User: The target is a DUF3077 domain-containing protein from Gammaproteobacteria.

Target sequence: MLKIVPDPPSPQDHAHFLEDTLVRALEYAFCALTVANQAVQLKPRSPGAILMLAAAHEMEAVRTLLESALAQVQHSAQTPSEPPTLH

Starting minibinder: SEAVMRALEREVGRLAGEVFRIILEILRDMKRQGLDWRRAKRPLQAGRARAIEIREQVAPPIRREIERFLRELDRV

This is the structural model for those sequences.
């Protein structure tokens, strides 16, 4: 008879979610910076200023996403599982 | 106007610096906690070619933040 014991959830499962968040945040940030570059190319006109403002708003949204992820990482490090049981 | 555009360029640079700093802080915290930080770092390093391409195109405040990010990422 073959018995398979599933692996318990681990801190590495949380690391995978953080990895995905970091990768997406970097991709969104580079997209926003690409838009900012396009805004510079249009610079004397109203569309250029609008594109640059859009880039700033996207970067701010990315920052908010990352601040949440950072809080999660720091919370996990500061929350011990349980106090030791004396009996 | 040009003054408005330059102010917005500086603001985007400031925000990019904050974003990159937090990315690095998360990666460093994962490393300190013994989480699989190398797995998270690998796709960030794979994005280096894209970051270099963007660096060559953007205004100086933004370029400086990309350069700092790439330098600090290598040190993690």
């Amino acid at each position: 008879m073959l018995k398979i014991v599933p692996d318990p959830p681990s801190p590495q499962d949380h690391a995978h979610f953080l990895e995905d968040t970091l990768v997406r945040a970097l991709e969104y940030a580079f997209c926003a910076l690409t838009v900012a570059n396009q805004a510079v190319q249009l610079k004397p006109r109203s569309p250029g200023a609008i594109l640059m403002l859009a880039a700033a708003h996207e970067m701010e949204a990315v920052r908010t996403l990352l601040e949440s992820a950072l809080a999660q990482v720091q919370h996990s490090a500061q929350t011990p599982s349980e106090p030791p049981t004396l009996h | 106007s040009e003054a408005v555009m330059r102010a917005l360029e500086r603001e985007v640079g400031r925000l990019a610096g904050e974003v990159f700093r937090i990315i690095l802080e998360i990666l460093r915290d994962m490393k300190r906690q013994g989480l699989d930080w190398r797995r998270a770092k690998r796709p960030l390093q794979a994005g280096r070619a894209r970051a270099i391409e963007i660096r060559e195109q953007v205004a100086p405040p933004i370029r400086r933040e990309i350069e700092r990010f790439l330098r600090e990422l290598d040190r993690v």

All structures and binding outcomes here are computed predictions, with no measurements behind them.

Does the binder swap E18M compromise recognition of the target?

Model: No, predicted recognition is about the same, so the start remains the running best. E18, in the binder's first helix, forms a salt bridge with target R63. Methionine gives up the bridge but still lies against R63. Elsewhere, binder R50 loses a hydrogen bond to target T34, and binder R14 no longer sits near the like charge of R63, a relief that may offset the losses.

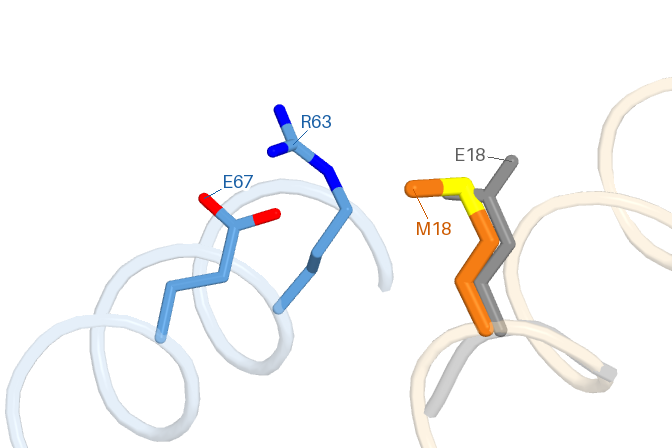
E18M beside target R63 and E67, with the old side chain gray, the new one orange and target residues blue. Only one of the repeated predictions is pictured each time, with dashes for its possible hydrogen bonds; only those that persist from model to model count as bonds in the text.

User: Gain, loss or no change from I26M?

Model: A predicted loss. I26, further along the first helix, nestles among target L22, A69 and L70. Methionine keeps L22 but trades the others for target L18, and binder E25, D29 and Q33 lose contacts with target L70 and V73. The compact, branched isoleucine probably seats this end of the helix better.

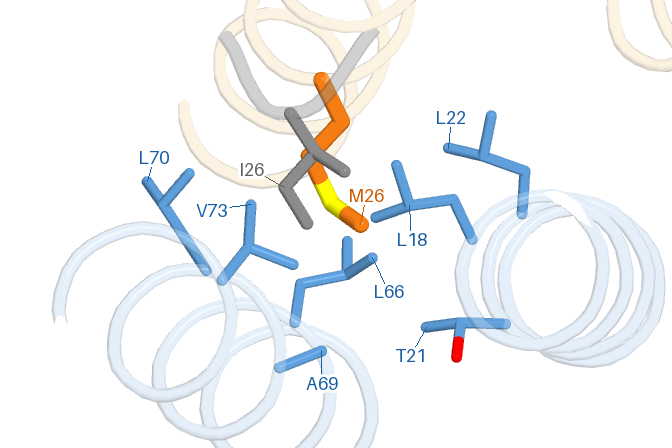
I26M among target L18, L22, A69, L70 and V73.

User: True or false: the L8I mutant would outperform the running best in binding the target.

Model: False, it is predicted to underperform. L8, early in the first helix, rests on target M52, and isoleucine reaches target L53 as well. Other contacts come and go, with binder D29 leaving target V73, but they offer no clear explanation for the drop.

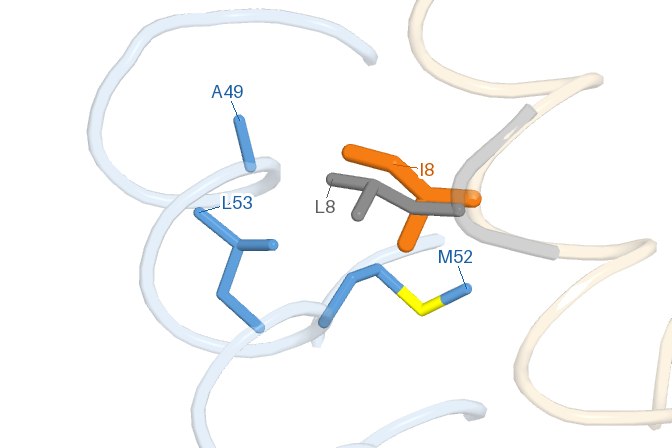
L8I next to target A49, M52 and L53.

User: Does M5Q compromise recognition of the target?

Model: No, modelled recognition is essentially unaffected, and the swap is not kept. Binder M5 lies against target G48 and M52, whereas the polar glutamine only skims that area. These contacts near the tip of the first helix seem to contribute little.

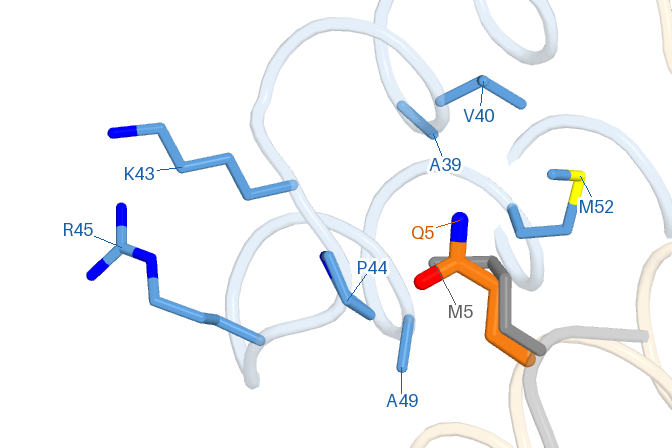
M5Q near target A39, V40, K43 and M52.

User: Gain, loss or no change from E18R?

Model: A large predicted loss. The salt bridge to target R63 gives way to a pair of neighboring positive charges. The new arginine does bridge to target E67, and binder R14 is no longer close to R63, but that is not enough. Since neutral methionine is tolerated here, repulsion is a likelier cause than the missing bridge.

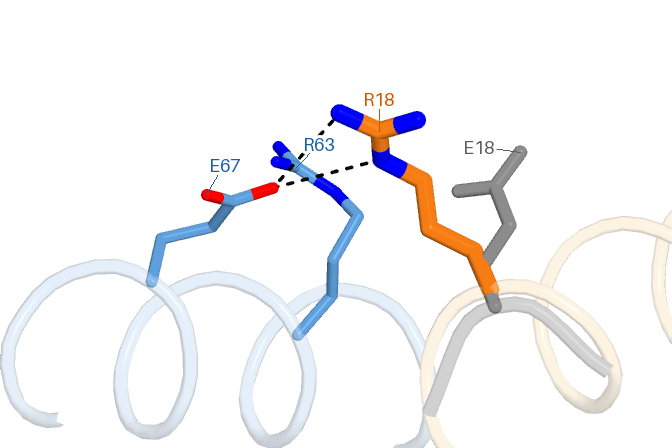
E18R with target R63 and E67.

User: True or false: L8Y/Q33Y would bind the target better than the running best.

Model: False, it is expected to bind less well. Binder Y8 adds target A49 and L53 to the existing M52 contact. At the other end of the first helix, Y33 leans on target V73 and A77 but lacks glutamine's hydrogen bond to the V73 backbone, and binder D29 loses touch with V73. This mutant alone cannot show which swap is responsible.

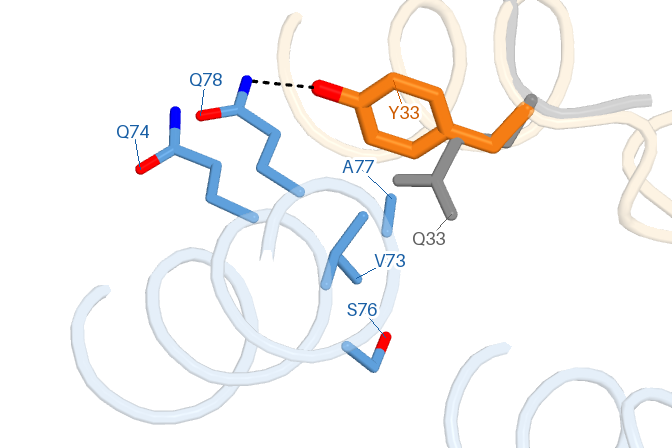
Q33Y beside target V73, S76 and A77.

User: Does E18K compromise recognition of the target?

Model: Yes, predicted recognition is severely compromised. Lysine still touches target R63 but cannot form a salt bridge with it. Methionine loses the same bridge, and likewise relieves the closeness of binder R14 to R63, without a penalty. That points again to positive charge at binder position 18.

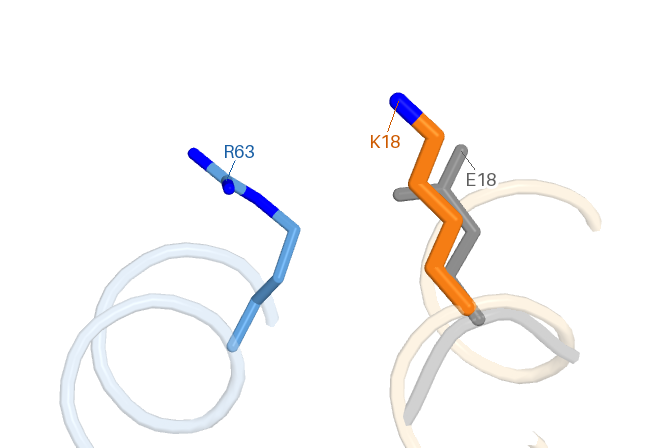
E18K alongside target R63.

User: Gain, loss or no change from L35Q/P43R?

Model: A predicted gain, and this mutant becomes the running best. In the binder's second helix, P43 touches only target V23. Arginine keeps that contact and forms salt bridges with target E19 and D20. In the preceding loop, L35 rests on target P11 and A15, while glutamine merely brushes A15. Binder F20 and I23 also pick up target L26. Matching the acidic patch is a plausible benefit, as is removing a proline from a helix, but neither swap is tested alone.

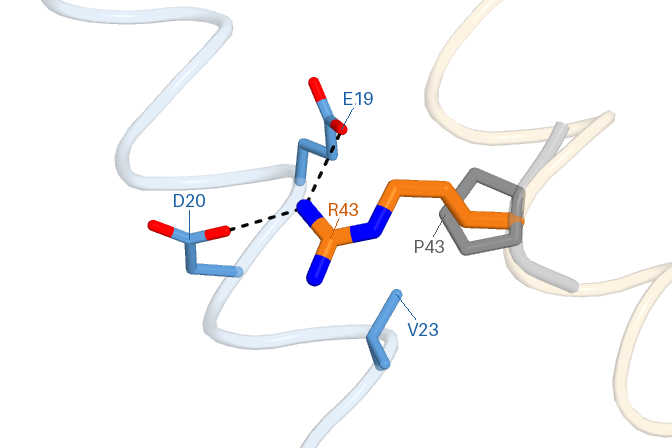
P43R with target E19, D20 and V23.

User: True or false: adding D29E would improve on the running best in binding the target.

Model: False, the two are predicted to roughly tie, so D29 stays. Either acidic side chain meets target V73 from late in the first helix. Binder I26 gains target L66, while binder L8 loses target A49 and binder E11 comes near the like charge of target E60. These shifts may cancel out.

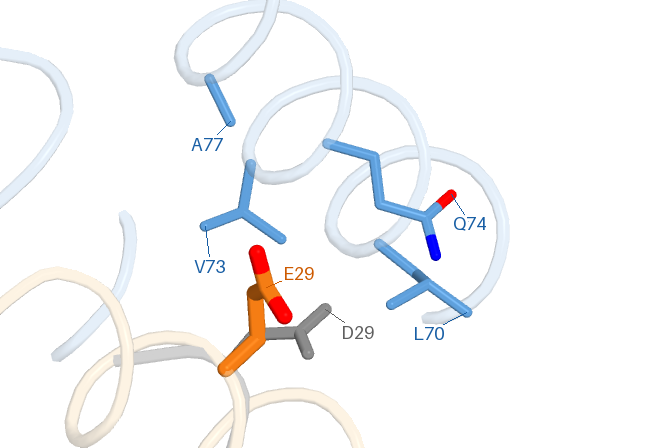
D29E near target L70, V73 and Q74.

User: Does S1Y compromise recognition of the target?

Model: Yes, and by a wide margin in the prediction. Serine at the binder's N-terminus only grazes target P44, and tyrosine is just as loosely placed by target K43 and S46. Binder M5 loses its contact with P44, but the contacts do not account for so large a drop.

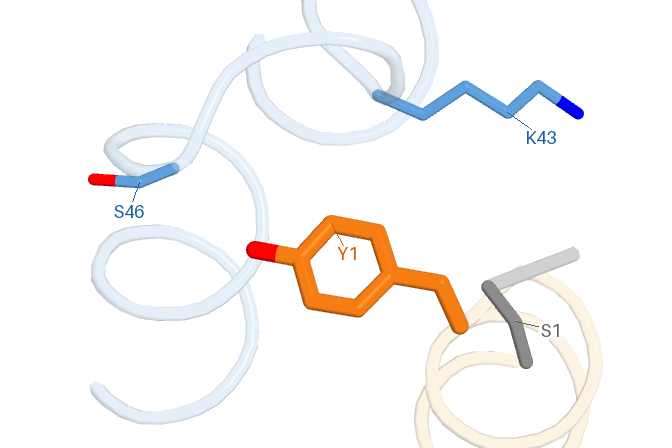
S1Y beside target K43 and S46.

User: Gain, loss or no change from Q33Y without the swap at position 8?

Model: No real change is predicted, and Q33 stays. In the running best, this glutamine touches target A77, and tyrosine adds target V73 to no evident benefit. That suggests L8Y is the costly half of L8Y/Q33Y, although the background now includes L35Q/P43R.

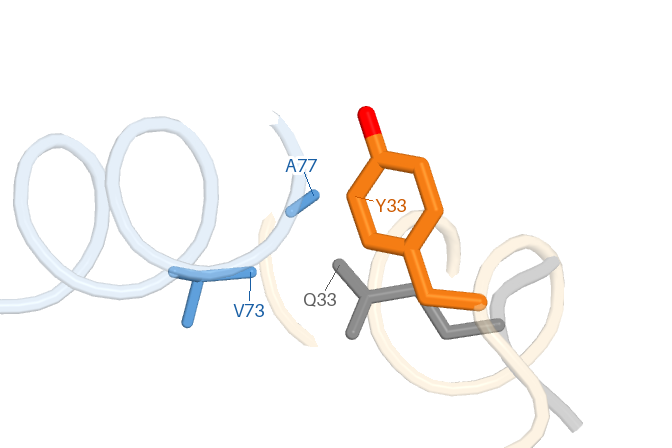
Q33Y with target V73 and A77.

User: True or false: the E9D/I66S mutant would outperform the running best in binding the target.

Model: False, its computed binding is weaker. Binder E9, in the first helix, lies against target M52, and binder I66, in the third, against target L33. Both shorter replacements scarcely reach those partners, and binder E11 ends up near target E60, a like charge. Lost packing is a likely cause, though the two swaps cannot be separated.

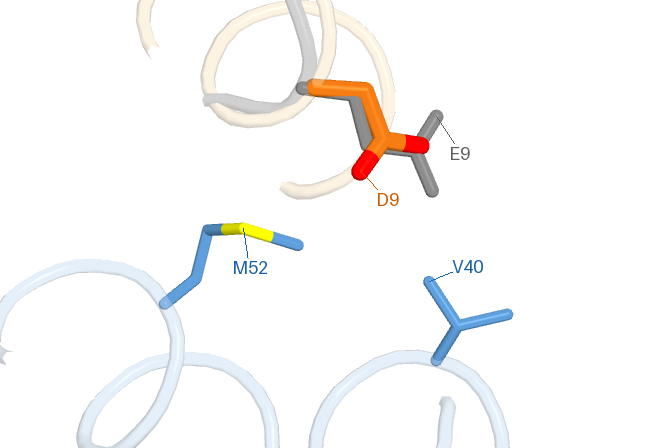
E9D next to target V40 and M52.

User: Does R50F/F69M compromise recognition of the target?

Model: Yes, modelled recognition falls sharply. Position 50, in the binder's second helix, contacts target F30 as either arginine or phenylalanine. In the third helix, F69 covers target L26, whereas methionine shifts to F30. Losing the ring against L26 could matter, as could replacing a charged side chain with a hydrophobic one, but neither is isolated.

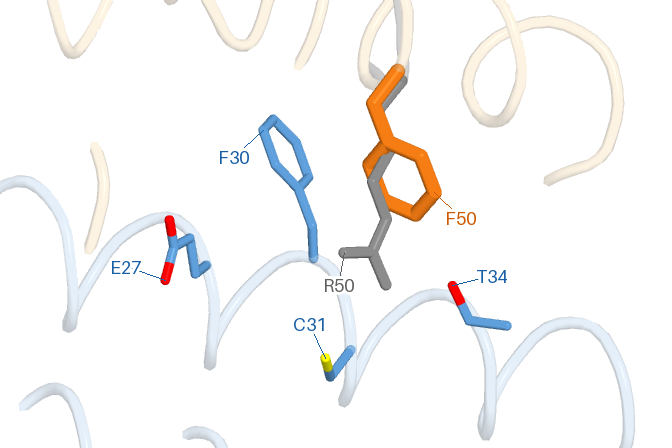
R50F among target E27, F30 and T34.

User: Gain, loss or no change from V19M?

Model: A large predicted loss. V19, midway along the first helix, fits between target M59, V62, R63 and L66. The mutant cannot be placed reliably on the target, so its contacts are unknown. A pocket that suits valine may simply lack room for the longer methionine.

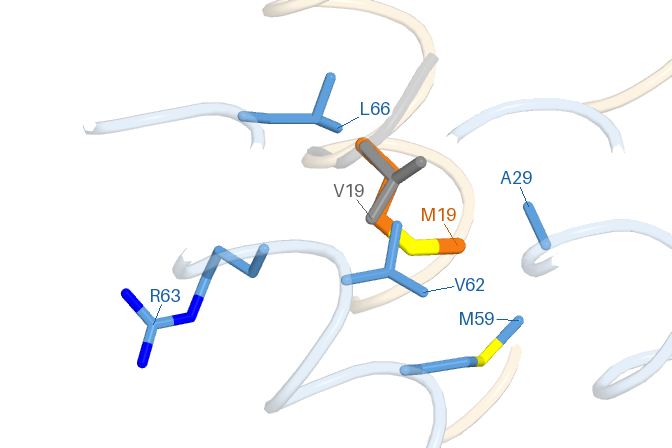
V19M with target M59, V62, R63 and L66.

User: True or false: E18W would bind the target better than the running best.

Model: False, it is predicted to underperform, though less drastically than E18R or E18K. Like methionine, tryptophan keeps contact with target R63, drops the salt bridge and leaves binder R14 clear of R63. The contacts do not explain why only methionine is tolerated, but perhaps a bulky, rigid ring adapts less easily.

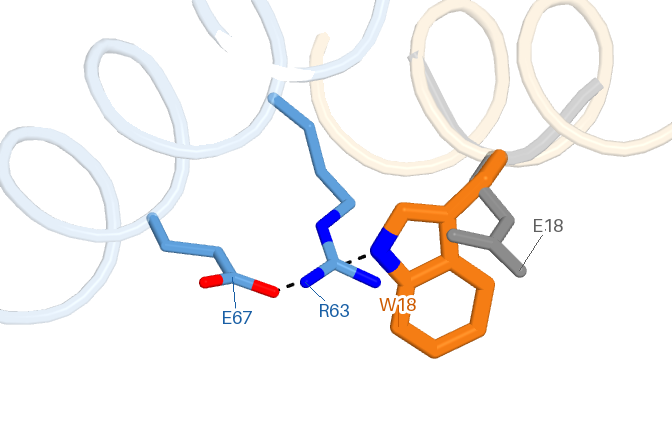
E18W beside target R63 and E67.

User: Does D29Q compromise recognition of the target?

Model: No, predicted recognition improves, and D29Q joins L35Q/P43R in the running best. Glutamine touches target V73 just as aspartate does. Binder L15 gains target R63 and binder I26 gains target L66, while binder L8 loses target A49. Because the similarly sized glutamate only ties, removing a charge beside the hydrophobic V73 probably matters more than added length.

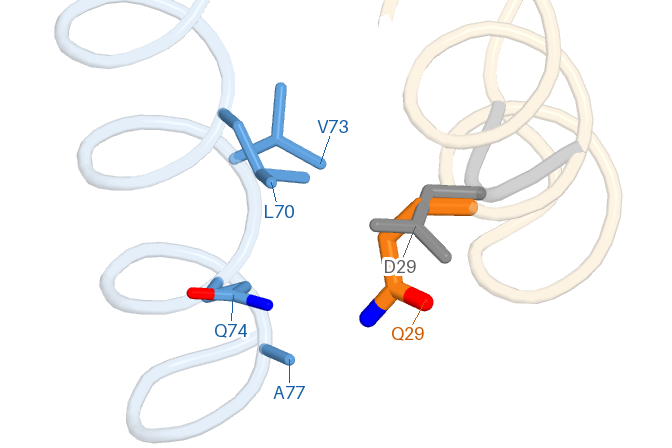
D29Q near target L70, V73 and A77.

User: Gain, loss or no change from V58A?

Model: A predicted gain, so V58A is carried into the running best. V58, in the loop between the binder's second and third helices, makes only glancing contact with target L33 and N37, and alanine just skims N37. Binder A16 and F20 now reach L33 and binder L8 regains target A49, although some contacts lapse, including binder A16 with target M59. The benefit may be indirect, with the smaller side chain letting the first helix settle against L33.

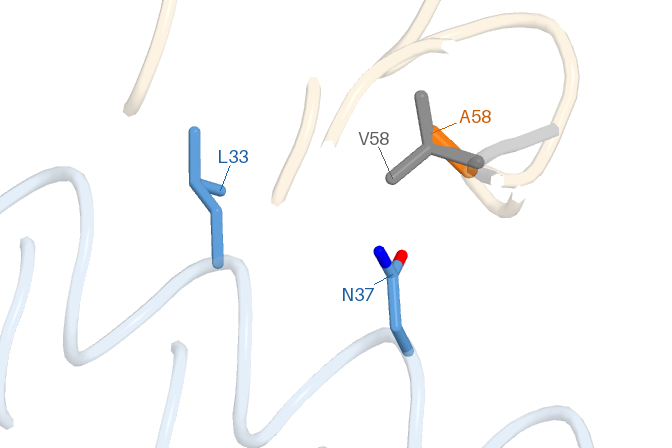
V58A next to target L33 and N37.

User: Which design is best overall?

Model: The one carrying D29Q/L35Q/P43R/V58A. It is predicted to bind far better than the start, and its interface is modelled with confidence.

Final sequence: SEAVMRALEREVGRLAGEVFRIILEILRQMKRQGQDWRRAKRRLQAGRARAIEIREQAAPPIRREIERFLRELDRV

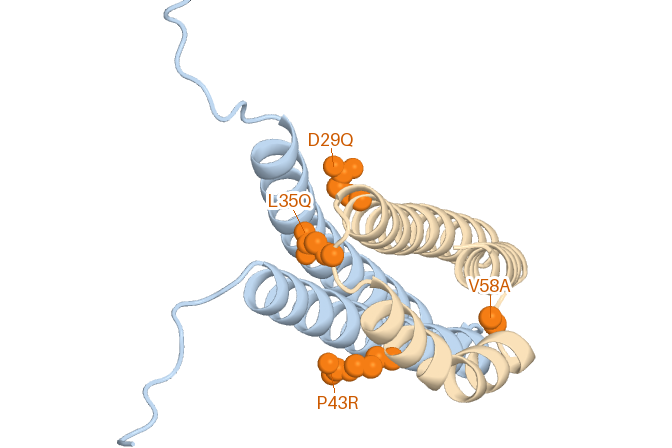
The whole final complex, with the target pale blue, the binder pale orange and the side chains that differ from the start as orange spheres.

User: What does this target want from a binder?

Model: The predictions favor a hydrophobic face on the binder's first helix, with compact, branched side chains at its heart: V19 against target M59, V62 and L66, and I26 against target L22, A69 and L70. Leucine is the preferred choice at binder position 8, by target M52. The other helices extend that face, with binder R50 on target F30, binder I66 on target L33 and binder F69 on target L26, though these are tested only in paired swaps.

Around the edges, the predictions favor binder R43 facing target E19 and D20, together with glutamine at binder position 35. They also favor neutral Q29 beside target V73 and a small residue at binder position 58. Opposite target R63, binder position 18 accepts glutamate or methionine, and binder positions 5 and 33 show some tolerance.

The predictions weigh most heavily against positive charge at binder position 18, methionine at 19, tyrosine at 1 and the R50F/F69M pair. They also disfavor tryptophan at 18, methionine at 26, isoleucine and probably tyrosine at 8, and shortening positions 9 and 66 together.